Biochemist: A helical glycine, leaving a gap among lysines and arginines, marks this site on the regulatory protein RecX from Flavobacteriaceae. Our binder is a nanobody, numbered sequentially along its chain.

The target sequence is: MRMIPEARDQIVTHLIQENYLNEERFAKSFARGKFRIKKWGRNRIINELKFRAISKHNIKTALAEIKESDYLETLDRLAENRLDNIKEANVQKRKRKLADYLLYRGWESHLVYGKIKELIK

The starting nanobody is: QVQLQESGGGLVQAGGSLRLSCAVSGITSSNYDVYWYRQAPGKQRELVAIIESDGDADYADSAKGRFTISRDNTKNTVYLQMDNLKPEDTAVYYCNALYQRRSYWGQGTQVTVSS

The predicted pose of the binder on its target:
Amino acid sequence: MRMIPEARDQIVTHLIQENYLNEERFAKSFARGKFRIKKWGRNRIINELKFRAISKHNIKTALAEIKESDYLETLDRLAENRLDNIKEANVQKRKRKLADYLLYRGWESHLVYGKIKELIK
Amino acid sequence: QVQLQESGGGLVQAGGSLRLSCAVSGITSSNYDVYWYRQAPGKQRELVAIIESDGDADYADSAKGRFTISRDNTKNTVYLQMDNLKPEDTAVYYCNALYQRRSYWGQGTQVTVSS
Repeated sequence: MRMIPEARDQIVTHLIQENYLNEERFAKSFARGKFRIKKWGRNRIINELKFRAISKHNIKTALAEIKESDYLETLDRLAENRLDNIKEANVQKRKRKLADYLLYRGWESHLVYGKIKELIK
Repeated sequence: QVQLQESGGGLVQAGGSLRLSCAVSGITSSNYDVYWYRQAPGKQRELVAIIESDGDADYADSAKGRFTISRDNTKNTVYLQMDNLKPEDTAVYYCNALYQRRSYWGQGTQVTVSS
């Protein structure tokens, strides 16, 4: 069975649009889960979505759902909880362990080092 | 094609337990993540627990110590064991699968916890 080119083009356009909307839903769910539950920072979320070939637009849209106040509050709690579990007496080593932990999870360096300065005197 | 079906909800007294199931069909591999959400009347949907394709699991603070997420890849099913249930846990519970850059949702199962 053969369809005319114009009908084929309309079907292809619709499939592309639906794929883009489905990708948006994936990106939002991914970002929400990694931020809310795994406590990932934006850098790691972005890199993982890029690795999965998610479009720049859908990455931006997914990150926009994370309110800045929620983001900073989560970093505060995460850093405090992690620090309580570091069994290192040396101050500089404690700072390095906390920084490595937070940076690996994708938190921005200026936020990480600012928090460390606040928490470890 | 990909379908998620939740089951195991119901009415239970405070302190009781329920095990929810999320049966996944239309995916022939275990290469997908599953999130459990819940939505109480008048509240926003909230994420409760996640389990990744490799079995790595994690929980929201409200669920830690009381809920356990697990997966059985031979049955393509993810479970949420809920213990020491509280009236605050009353909600519709949804599973959400993330597979090949797509997000799939089940229809939800009602959990009602009476005091």

Structural biologist: The structures and binding effects are all computed, not measured, and may be mistaken. Each trial is compared with the current lead, initially the starting nanobody.

Biochemist: What happens with Tyr35 to Ser, in the binder's CDR1?

Structural biologist: Predicted binding is greatly reduced. Tyr35 rests against that glycine, target Gly33, whose lack of a side chain lets a ring approach the helix closely. The variant has no reliable placement on the target, perhaps because serine cannot fill the gap.

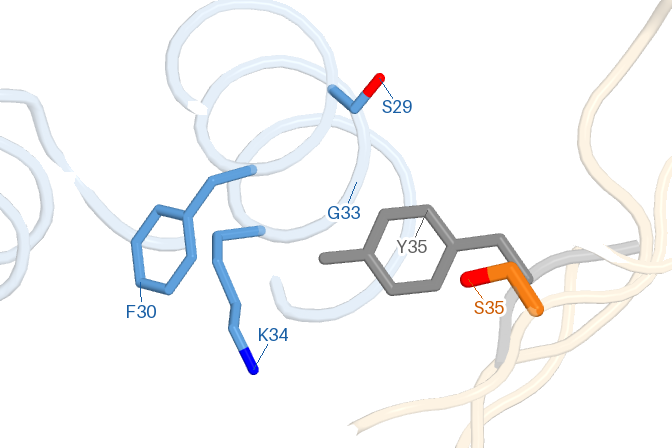
Tyr35 to Ser near target Ser29, Phe30, Gly33 and Lys34, with the old side chain gray, the new one orange and target residues blue. In every panel, a dashed line is a polar contact in that particular model; some don't hold up in repeat predictions, and the text doesn't count them.

Biochemist: And Asp58 to Thr, in CDR2?

Structural biologist: That is predicted to weaken binding sharply. Asp58 lies against target Ile37 and Lys38 and forms a salt bridge with the lysine. No dependable complex emerges with threonine, which suggests that the negative charge matters.

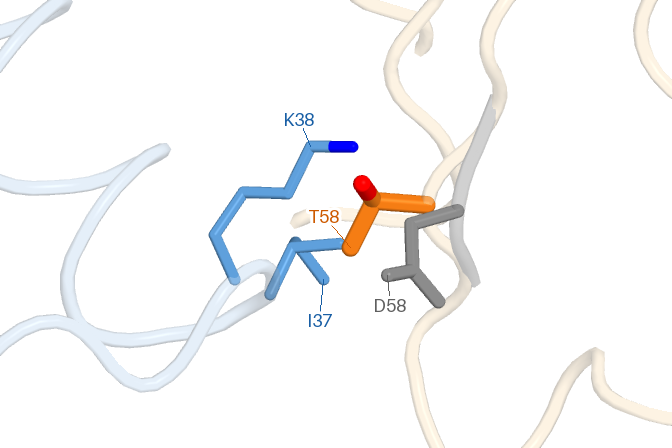
Asp58 to Thr, overlaid on the earlier pose, beside target Ile37 and Lys38.

Biochemist: How does Ser103 to Tyr fare in CDR3?

Structural biologist: The calculation strongly disfavors it. The small serine sits against target Arg25. Tyrosine leaves the binding arrangement uncertain, possibly because its ring crowds the helix.

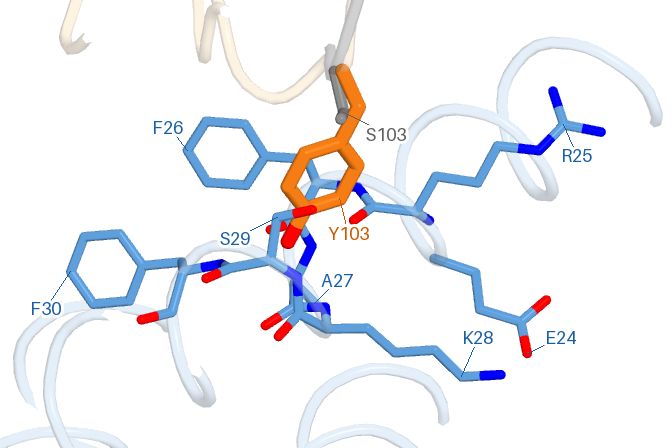
Ser103 to Tyr, overlaid on the earlier pose, near target Arg25, Phe26 and Ser29.

Biochemist: What about Tyr35 to Asp?

Structural biologist: It is predicted to impair binding severely. The ring over target Gly33 is removed, and again no convincing pose is found. Although target Lys34 is nearby, a negative charge apparently cannot replace the ring's broad surface.

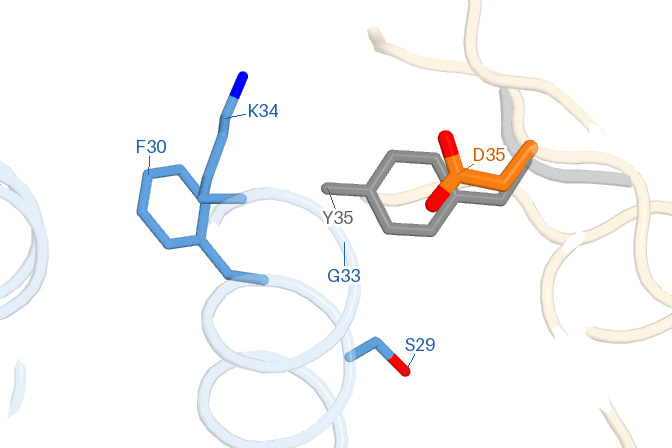
Tyr35 to Asp, overlaid on the earlier pose, near target Gly33 and Lys34.

Biochemist: What does Asn96 to Ser do in CDR3?

Structural biologist: Predicted binding falls steeply. Asn96 makes a hydrogen bond to target Ser29, whereas the variant cannot be placed with confidence. Serine can also form hydrogen bonds, but it may be too short here.

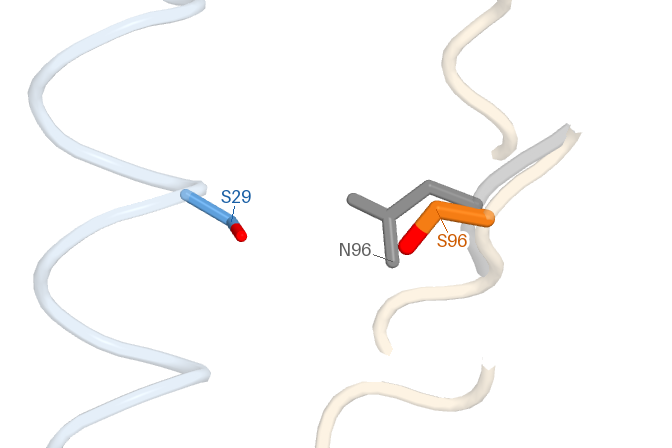
Asn96 to Ser beside target Ser29.

Biochemist: And Arg101 to Tyr, in the same loop?

Structural biologist: This mutation is heavily disfavored by the calculation. Arg101 forms a salt bridge with target Glu23 and leans on Ile54, using both its charged tip and its long chain. Tyrosine cannot supply the charge, which may be why no clear pose remains.

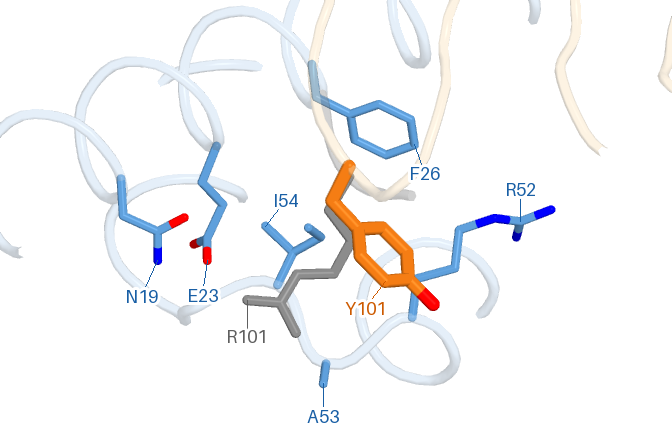
Arg101 to Tyr near target Glu23, Phe26 and Ile54.

Biochemist: What about its neighbor, with Arg102 to Gly?

Structural biologist: Predicted binding is essentially unchanged, so the current lead stays. Arg102 hydrogen-bonds to target Asn19 and rests on Asn22, while glycine only grazes Asn22 and Phe26. Binder Ser103, however, gains a backbone hydrogen bond with target Asn22, which may offset the loss.

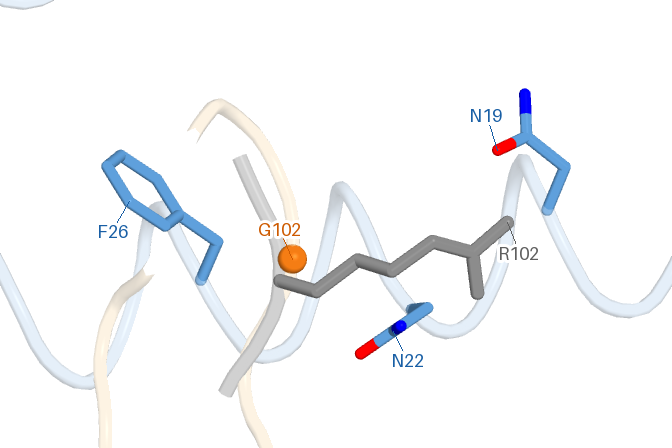
Arg102 to Gly near target Asn19, Asn22 and Phe26.

Biochemist: And Arg102 to Thr?

Structural biologist: That is predicted to weaken binding. Threonine keeps the contact with target Asn22 but loses the hydrogen bond to Asn19. Glycine loses that bond too, so the difference may be that a stiffer, branched residue prevents a compensating backbone adjustment.

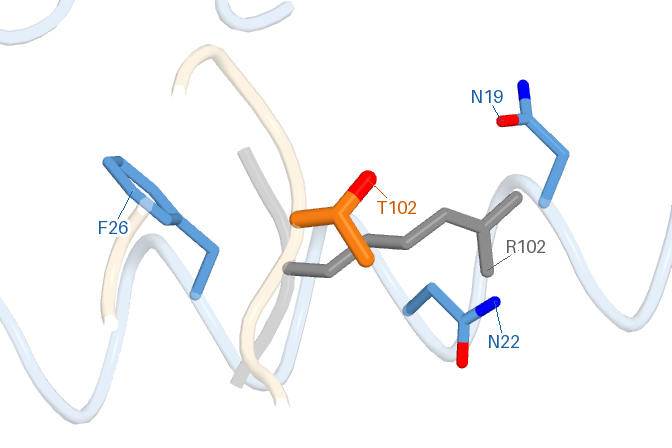
Arg102 to Thr near target Asn19, Asn22 and Phe26.

Biochemist: How does Ser103 to Phe compare?

Structural biologist: Predicted binding is much reduced. Where serine fits against target Arg25, phenylalanine yields no trustworthy arrangement. Since tyrosine behaves alike, the bulky ring is a likelier problem than the presence or absence of a hydroxyl.

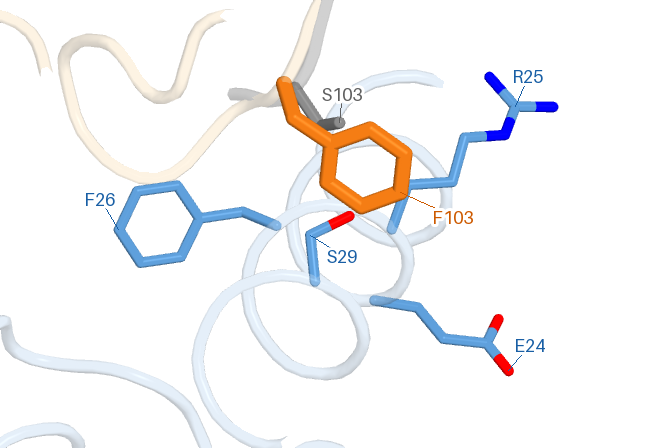
Ser103 to Phe, overlaid on the earlier pose, near target Arg25, Phe26 and Ser29.

Biochemist: Back in CDR2, what comes of Asp56 to Tyr?

Structural biologist: It is predicted to impair binding greatly. Asp56 forms a salt bridge with target Lys38, as Asp58 does, and the tyrosine variant has no settled pose. That lysine seems to prefer both acidic partners, though added bulk could also contribute.

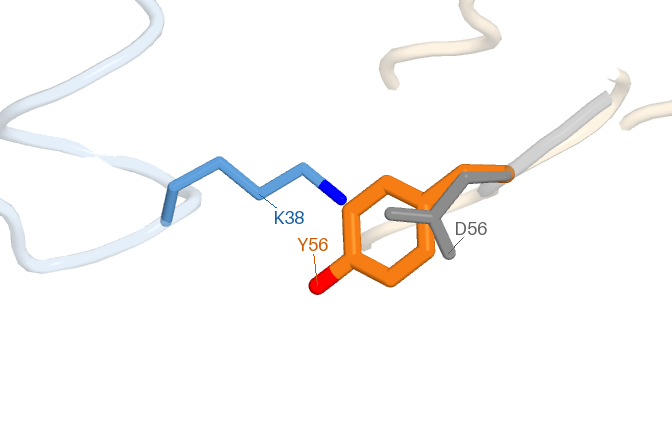
Asp56 to Tyr, overlaid on the earlier pose, beside target Lys38.

Biochemist: And Glu52 to Tyr, also in CDR2?

Structural biologist: The calculation disfavors it by a wide margin. Glu52 pairs with the positive charge of target Lys34, and with tyrosine the model finds no credible complex. The likely lesson is that this loop's acids complement the target's lysines in a way that neutral rings cannot.

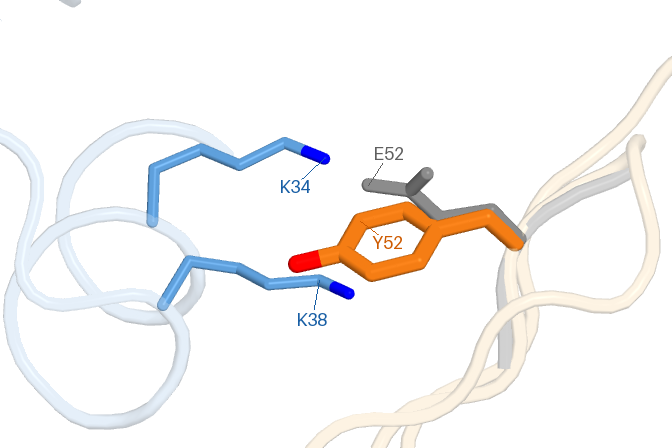
Glu52 to Tyr, overlaid on the earlier pose, near target Lys34 and Lys38.

Biochemist: What does Tyr99 to Phe do in CDR3?

Structural biologist: Predicted binding stays about the same, and the mutation is not kept. Either ring only brushes target Phe26, so the hydroxyl appears to contribute little.

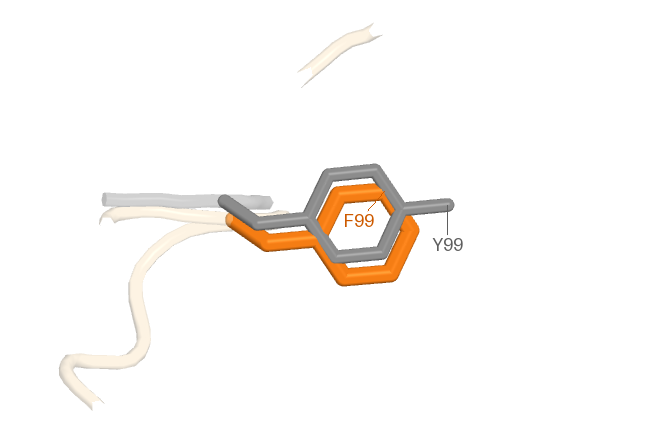
Tyr99 to Phe, with no target residue close enough to be drawn.

Biochemist: What about Ile50 to Gly, in CDR2?

Structural biologist: Predicted binding is reduced. Ile50 nestles against target Ile37 and Lys38, whereas glycine scarcely reaches Ile37, and binder Asp58 also loses its packing against Lys38. Binder Leu47 gains contact with target Arg36, and Glu52 gains a salt bridge to Lys38, but these apparently do not repay the missing hydrophobic surface.

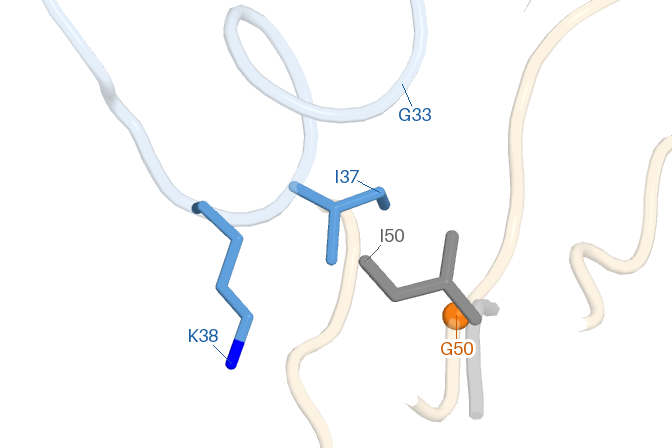
Ile50 to Gly near target Gly33, Ile37 and Lys38.

Biochemist: And Tyr99 to Arg?

Structural biologist: The calculation is about neutral on it, leaving the current lead in place. Arginine, like tyrosine, makes only glancing contact with target Phe26. A position that tolerates both rings and a positive charge is probably peripheral.

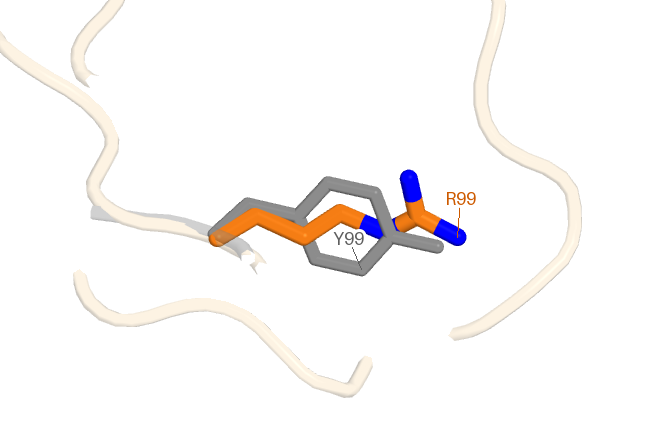
Tyr99 to Arg, with no target residue close enough to be drawn.

Biochemist: How does Arg101 to Phe turn out?

Structural biologist: It is predicted to weaken binding drastically. Phenylalanine could in principle cover target Ile54, but it cannot replace arginine's salt bridge to Glu23, and the pose becomes unreliable. Together with the tyrosine result, this points to a need for positive charge, a flexible chain, or both.

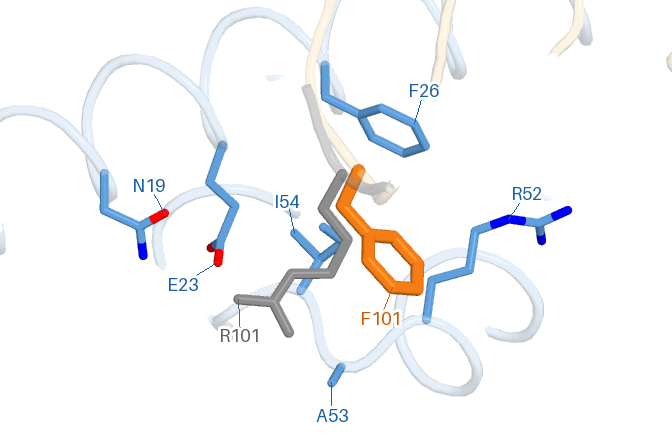
Arg101 to Phe, overlaid on the earlier pose, near target Glu23, Phe26 and Ile54.

Biochemist: What happens with Ser53 to Pro, in CDR2?

Structural biologist: It is predicted to improve binding, and this variant becomes the current lead. Neither residue makes lasting contact with the target, so contacts do not explain the gain. Proline restricts the backbone and might steady the loop carrying Glu52, Asp56 and Asp58, but that is conjecture.

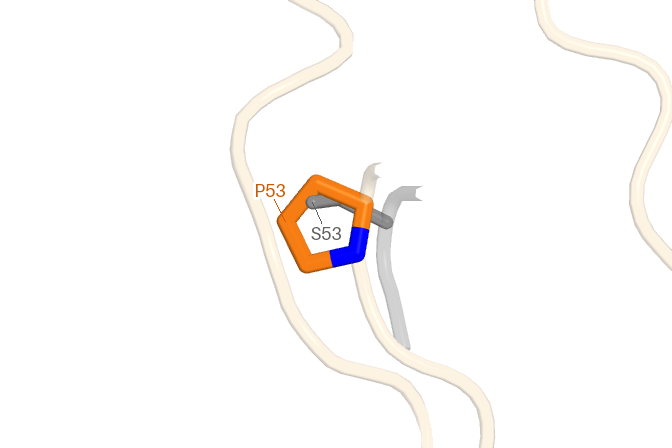
Ser53 to Pro, with no target residue close enough to be drawn.

Biochemist: With Pro53 in place, what about Ser103 to Glu?

Structural biologist: That is predicted to strengthen binding substantially, and it is carried forward. Glutamate keeps serine's contact with target Arg25 and adds a hydrogen bond to Ser29. Its slim, flexible chain plausibly reaches a polar partner where rigid rings fit poorly. Its charge may also suit this basic surface, although no salt bridge to Arg25 is predicted.

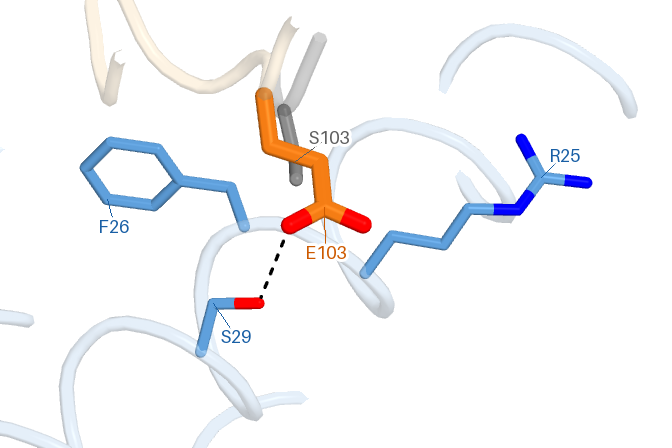
Ser103 to Glu near target Arg25, Phe26 and Ser29.

Biochemist: Which design is best overall?

Structural biologist: The one combining Ser53 to Pro with Ser103 to Glu. Its predicted binding is far better than the starting nanobody's, and its interface is modelled with confidence.

Its sequence is: QVQLQESGGGLVQAGGSLRLSCAVSGITSSNYDVYWYRQAPGKQRELVAIIEPDGDADYADSAKGRFTISRDNTKNTVYLQMDNLKPEDTAVYYCNALYQRREYWGQGTQVTVSS

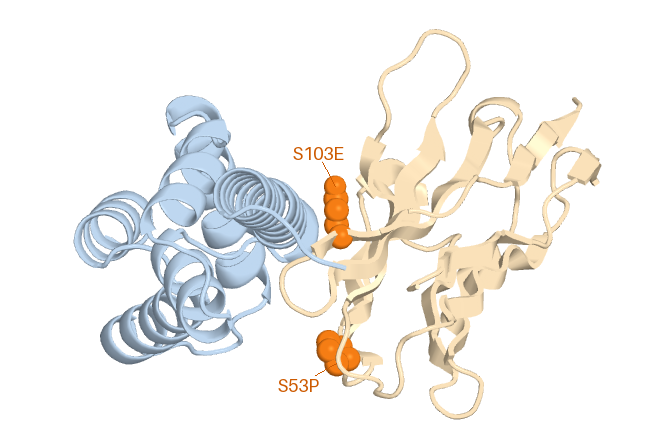
The whole final complex, with the target pale blue, the binder pale orange and the side chains that differ from the start as orange spheres.

Biochemist: So what does this target want from a binder?

Structural biologist: The predictions favor acids facing its lysines. In the final model, binder Asp33 and Glu52 pair with target Lys34, while Asp56 and Asp58 pair with Lys38. Beside them, hydrophobic Leu47 and Ile50 cover target Ile37.

The calculation also favors a large ring at binder position 35, where tyrosine lies over target Gly33 and, in the final model, hydrogen-bonds to the backbone of Ser29 and Phe30. Binder Tyr37 bonds to target Arg32, and Leu98 covers Phe26, Ser29 and Phe30, although no trial varies Asp33, Tyr37, Leu47 or Leu98.

Elsewhere in the binder, the predictions favor arginine at 101 for target Glu23 and Ile54, glutamate at 103 for target Arg25 and Ser29, and proline at 53. Asparagine is preferred to serine at 96, even though its hydrogen bond is absent from the final model. Position 99 is tolerant, and 102 accepts glycine better than threonine.

The changes to avoid, by these predictions, are shrinking Tyr35 or Ile50, removing the CDR2 acids, and putting aromatic rings at 101 or 103.